# Tuning a nanobody against an archaeal manganese transport regulator

The starting design is a nanobody modelled on a manganese transport transcriptional regulator from Euryarchaeota.

Target: MDQNIYKLGQPKLFTDKMPKQDVEEYLEAILDIVNEKGLAKTTDIAQALGVSPSSVTEVIQRLNKNDLIFYEPYKGATLTEKGLKIANKIKRKHRLLEIFLGDYLKINSANIHKEACRMEHCISDEVTDALCKMMGGPSKCPCGKNIPKCDSDADCDICLRR

Starting nanobody: EVQLVESGGGLVQPGGSLRLSCVGSGRDLGDYDTGWYRQAPGQEPEFLARILRNGRTFYADSVKGRFTISRDLAKSTVYLQMDYLKPEDTAVYYCNALDYEDATIAWGQGTQVTVSS

Backbone model:
Amino acid sequence: MDQNIYKLGQPKLFTDKMPKQDVEEYLEAILDIVNEKGLAKTTDIAQALGVSPSSVTEVIQRLNKNDLIFYEPYKGATLTEKGLKIANKIKRKHRLLEIFLGDYLKINSANIHKEACRMEHCISDEVTDALCKMMGGPSKCPCGKNIPKCDSDADCDICLRR
Amino acid sequence: EVQLVESGGGLVQPGGSLRLSCVGSGRDLGDYDTGWYRQAPGQEPEFLARILRNGRTFYADSVKGRFTISRDLAKSTVYLQMDYLKPEDTAVYYCNALDYEDATIAWGQGTQVTVSS
Repeated sequence: MDQNIYKLGQPKLFTDKMPKQDVEEYLEAILDIVNEKGLAKTTDIAQALGVSPSSVTEVIQRLNKNDLIFYEPYKGATLTEKGLKIANKIKRKHRLLEIFLGDYLKINSANIHKEACRMEHCISDEVTDALCKMMGGPSKCPCGKNIPKCDSDADCDICLRR
Repeated sequence: EVQLVESGGGLVQPGGSLRLSCVGSGRDLGDYDTGWYRQAPGQEPEFLARILRNGRTFYADSVKGRFTISRDLAKSTVYLQMDYLKPEDTAVYYCNALDYEDATIAWGQGTQVTVSS
């Protein structure tokens, strides 16, 4: 199997010692949990990612040190503004990829989420924006969830019209 | 969509106290995580405190024990009580509100706090 499909760009985006994919997966999971429950406990994160609570604690401490989350033991975690921006970029990639895989590539609906998860860490912002334009600037994924707007620092005509 | 207005800033002597207010309109602040930041001239913004929708709070180490975030949801207002103020606390203070669903961050216009003899 070609492992390059799963590798993130090097060097790491926001931490000295964490792969980009690990940072993105954790922040995306935390965003989902916080959006649903208001606060992300280590057990919720462990369950969402299918990893041990001790692994979660190690990563969470590093994310906190890098100002990507607010975390205190026994209180749980939520996102900083910086962490929210990263999580939303990945969420946007995920949801645009789901539309592409489902509507354009006709991938079996049971596999769309899994395939989007595989791809979201590997595509650039440029490819993502091109996909968005090609698909007509969709505002919602097939599951009915909102697709986050492109980076708030960019004036994207499609996002501005949404 | 939520609009934020800070108030309560001013001139205070070192060792003094001040309470900042952040009033939200358009939407109920109880639906948002809200926080306080400050920015001195030529500096990057510094996180101070956050209060979550569920009422839990987080503080920067630099202000823990001196600053307290609280809220009155009936007034759609978040407060920052600042005690034992130092000249280093001189800055423009901003509140914000985070909407995790839409990934938007609303900011207020800021209120000046000056700690000086």

Numbering is sequential along each chain, not by an antibody scheme. CDR2 lies across the target's loop residue L39 and strand residues F70, Y71, E72, K75 and T78. CDR3 meets a helical surface formed by target L31, V34, N35, E81, L84 and N88.

All structures and binding effects here are computed, not measured. Each variant is compared with the reference, the best design so far, beginning with this one.

## 1. Y100→N + E101→A

The predicted outcome of Y100→N + E101→A for target engagement is a large loss. In CDR3, Y100 rests against target L31, V34, L79 and L84 and hydrogen-bonds to T78, while E101 hydrogen-bonds to target N35. The variant has no reliable placement. Losing the ring's nonpolar cover may explain this, but the mutations are not separated.

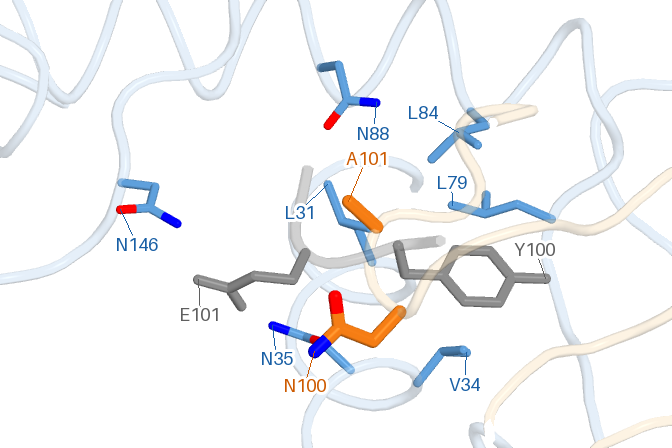
Y100→N + E101→A overlaid on the reference pose near target L31, V34, N35 and L84, with old side chains gray, new ones orange and target residues blue. These views use one predicted model apiece and draw its polar contacts as dashes; the text counts only contacts that most of the models share.

## 2. A103→T

A103→T gives a much worse predicted binder. A103 in CDR3 sits against the target's helical N88, and with threonine the model finds no convincing complex. The site may lack room for a branched side chain.

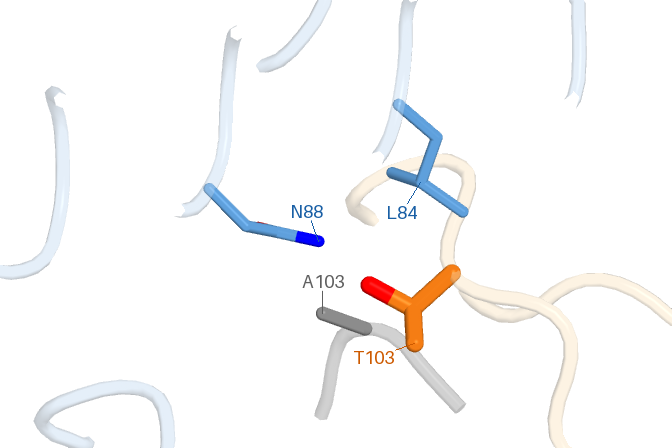
A103→T overlaid on the reference pose near target L84 and N88.

## 3. N96→K + D102→H

The modelled interface after N96→K + D102→H is plausibly far less stable. These CDR3 residues hydrogen-bond to target E81 and N146, respectively. Lysine could in principle pair with E81, yet no dependable pose emerges, and either mutation could be responsible.

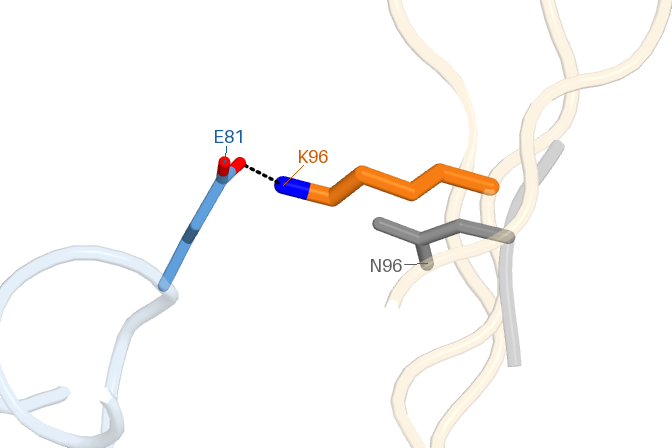
N96→K beside target E81.

## 4. L52→N + R56→Q + F58→A

For L52→N + R56→Q + F58→A, the computed outcome is a large loss of engagement. All three CDR2 residues touch target L39. L52 also meets target T78, R56 hydrogen-bonds to the K75 backbone, and F58 covers F70, Y71 and E72. The variant cannot be placed reliably, probably because so much nonpolar surface disappears at once.

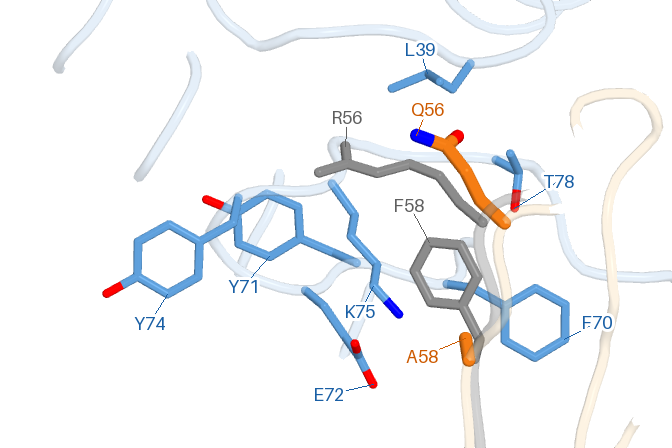
F58→A and R56→Q near target L39, F70, Y71, E72 and K75.

## 5. Y100→L

Y100→L gives a better predicted binder. Leucine keeps the contacts with target L31 and L84, gives up those with V34, T78 and L79, and hydrogen-bonds through its backbone to N35. The neighbouring binder residue E101 now leans against N35 too. A compact hydrophobic side chain may let CDR3 settle more comfortably between the helices. This variant becomes the reference.

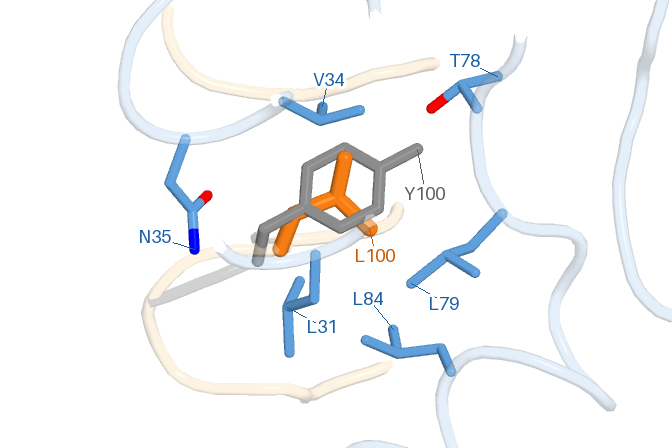
Y100→L among target L31, V34, N35, T78, L79 and L84.

## 6. R50→T + Y59→D + I105→V

After R50→T + Y59→D + I105→V, the modelled interface is plausibly more stable. In CDR2, T50 retains the contact with target F70 but loses arginine's salt bridge to E81, and position 59 has no lasting contact before or after. In CDR3, V105 keeps target E81 and releases L84.

Binder Y37 and N96 also lose their hydrogen bonds to E81, while binder F58 gains target K75. These contacts do not readily explain the gain, though they suggest that the polar network around E81 is dispensable. All three mutations are carried forward.

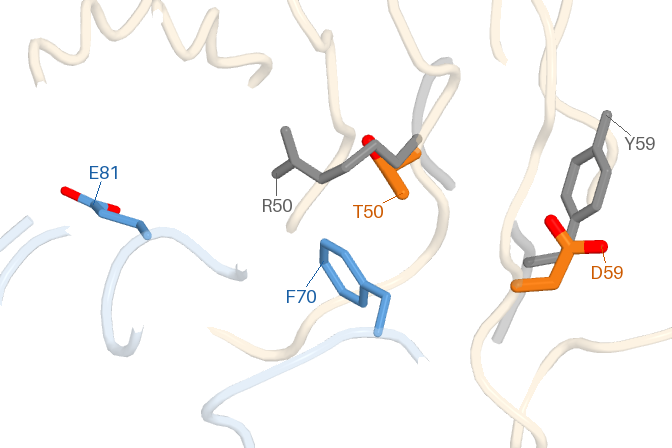
R50→T and Y59→D with target F70 and E81.

## 7. V105→R

The predicted outcome of V105→R is a large loss of engagement. V105 sits against target E81, so arginine looks like a natural charge partner, but no trustworthy pose results. Its length and charge may be hard to accommodate where isoleucine and valine both fit.

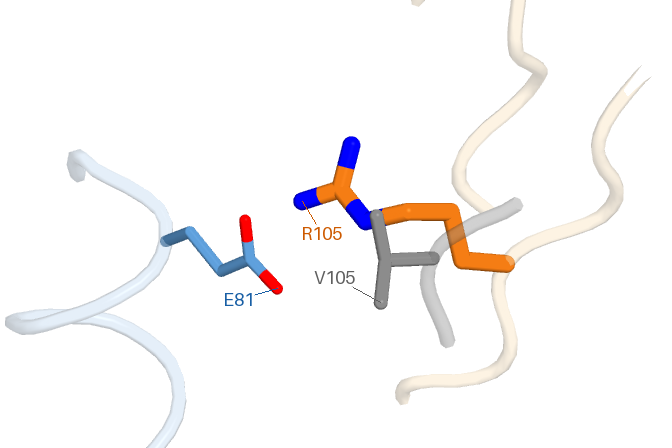
V105→R beside target E81.

## 8. L52→N

L52→N gives a much worse predicted binder. Leucine lies against target L39 and T78, whereas the variant adopts a different pose in which N52 hydrogen-bonds to target K85. The residues are similar in size, so hydrophobic character is probably what helps hold CDR2 in place.

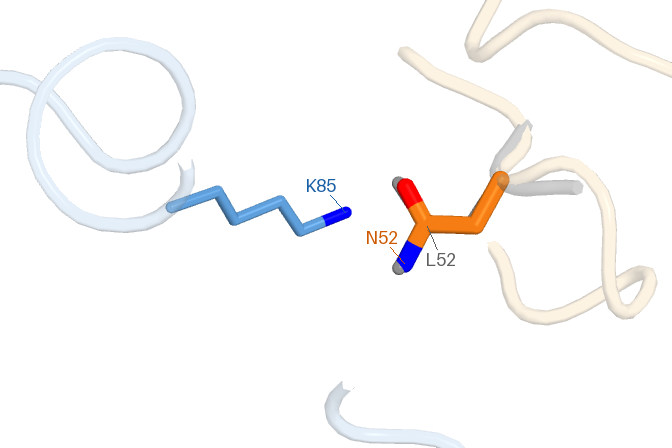
L52→N near target K85, with the old binder overlaid on the new pose.

## 9. R53→K + F58→L + L98→W

The computed interface after R53→K + F58→L + L98→W is plausibly far less stable. In the reference, R53 only grazes target V34 and N35, F58 spans L39, F70, Y71, E72 and K75, and L98 in CDR3 meets E81 and L84. The variant's position is unresolved. Leucine may cover too little at 58, or tryptophan may crowd the helix.

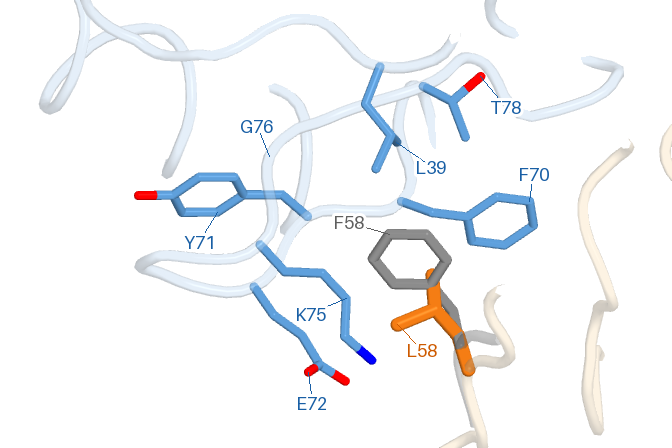
F58→L overlaid on the reference pose near target L39, F70, Y71, E72 and K75.

## 10. T50→R + L52→F + V105→S

For T50→R + L52→F + V105→S, the predicted outcome is a large loss. The original residues contact target F70, the L39 and T78 pair, and E81, respectively, and the variant has no credible pose. Earlier designs accommodate R50, so suspicion falls more on the bulk of F52 or the polarity of S105.

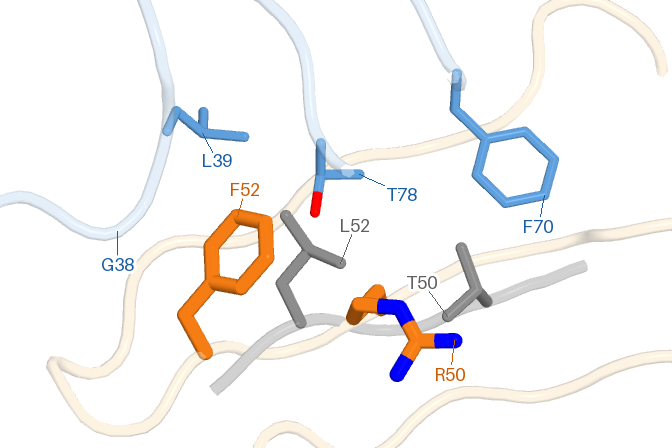
L52→F and T50→R near target G38, L39, F70 and T78.

## 11. N54→L + N96→P + D99→E

N54→L + N96→P + D99→E gives a much worse predicted binder. All three make only marginal contact: N54 in CDR2 with target G38 and L39, N96 with E81, and D99 with L84. Contacts therefore say little about why no clear pose forms. Proline might distort the base of CDR3.

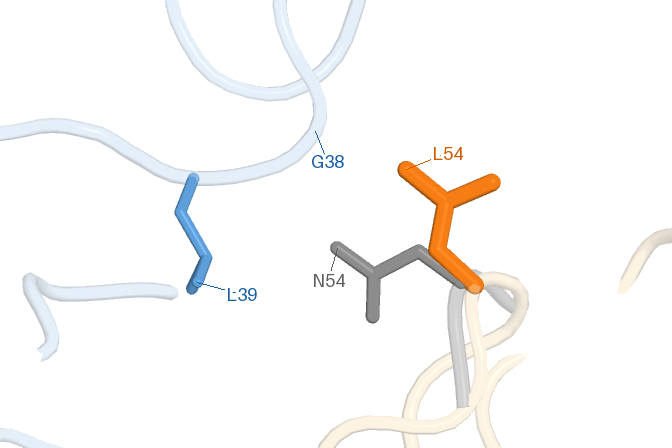
N54→L overlaid on the reference pose near target G38 and L39.

## 12. F58→W + A103→V

With F58→W + A103→V, the modelled interface is plausibly far less stable. F58 covers the target's strands and L39, and A103 now touches both L84 and N88. Both side chains grow, and no reliable complex is found. Valine is branched like the threonine tried at 103, so tryptophan need not be the cause.

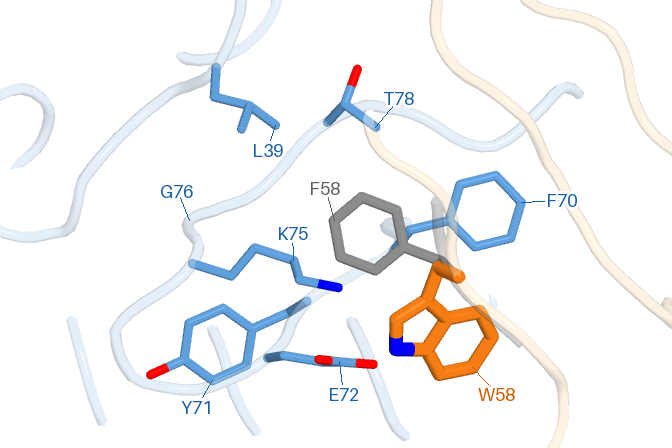
F58→W overlaid on the reference pose near target L39, F70, Y71, E72 and K75.

## 13. L98→Y + L100→V

The computed outcome of L98→Y + L100→V is a large loss of engagement. The two leucines share target L84, with L98 also meeting E81 and L100 reaching L31 and V34. The variant finds no settled placement. Tyrosine may be too bulky, valine too short, or both.

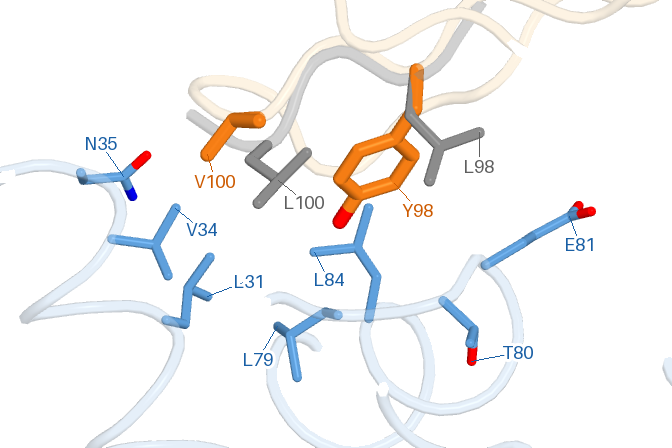
L98→Y + L100→V overlaid on the reference pose near target L31, V34, E81 and L84.

## 14. L100→N

L100→N gives a much worse predicted binder. A polar amide replaces the leucine facing target L31, V34 and L84, and the pose becomes uncertain. Burying an amide among these nonpolar residues is probably costly, which could also account for variant 1.

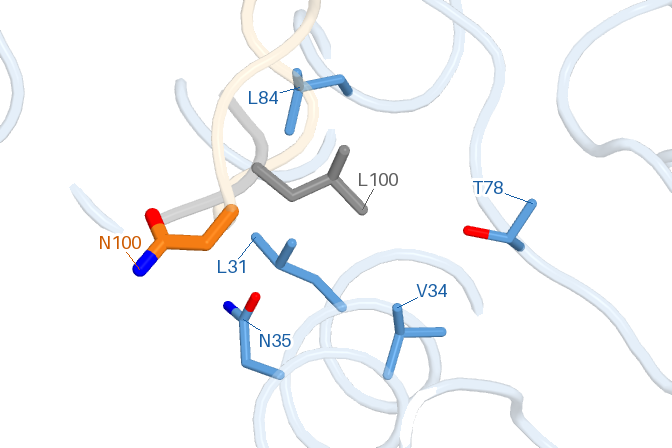
L100→N overlaid on the reference pose near target L31, V34 and L84.

## 15. R56→F + L100→I

The modelled interface after R56→F + L100→I is plausibly more stable. R56 by now contacts only target L39, while F56 reaches both L39 and K75, where a ring can lie along the lysine's hydrocarbon stem. I100 trades leucine's firmer contacts for light ones with target L31, V34, N35, T78, L79 and L84. The added CDR2 contact is a possible explanation, but neither mutation is tested alone. Both enter the reference.

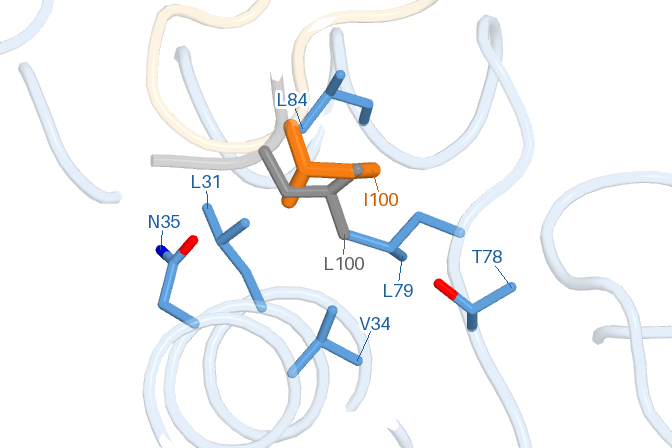
L100→I among target L31, V34, N35, T78, L79 and L84.

## 16. D33→R + E101→M

For D33→R + E101→M, the predicted outcome is a large loss. D33 in CDR1 just brushes target T78, and E101 is similarly loose against N35. Such slight contacts do not explain the absence of a dependable pose. Removing two negative charges and adding a positive one may matter.

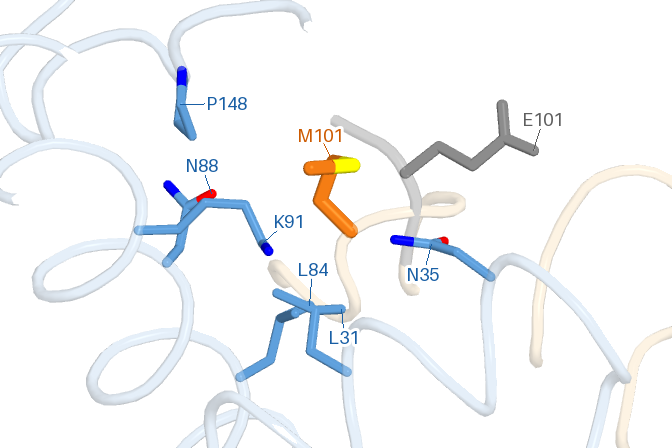
E101→M overlaid on the reference pose near target L31, N35, L84 and N88.

## The resulting design and the target's preferences

The best design is variant 15, which differs from the start by R50→T + R56→F + Y59→D + Y100→I + I105→V. It is predicted to bind far better than the start, although its modelled interface is only moderately certain.

Final nanobody: EVQLVESGGGLVQPGGSLRLSCVGSGRDLGDYDTGWYRQAPGQEPEFLATILRNGFTFDADSVKGRFTISRDLAKSTVYLQMDYLKPEDTAVYYCNALDIEDATVAWGQGTQVTVSS

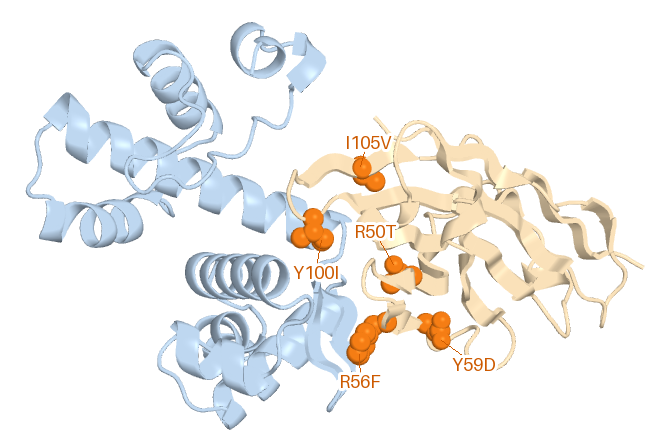
The final complex, with the target pale blue, the binder pale orange and side chains that differ from the start as orange spheres.

Over the target's strands and L39, the predictions favor a largely hydrophobic surface: leucine at binder position 52 and phenylalanine at 56 and 58, with F47 and T50 against target F70. Binder T57 adds a backbone hydrogen bond to target K75, and binder K64 a salt bridge to target E72.

On the helices, they favor modest aliphatic side chains: leucine at binder position 98, leucine or isoleucine at 100, alanine at 103 and valine or isoleucine at 105. Target E81 does not appear to need a charged partner.

The clearest things to avoid, each predicted to be harmful on its own, are asparagine at 52 or 100, threonine at 103 and arginine at 105. Aromatics at 98 and replacements for F58 also fare poorly, but only in combinations, so those warnings are less certain.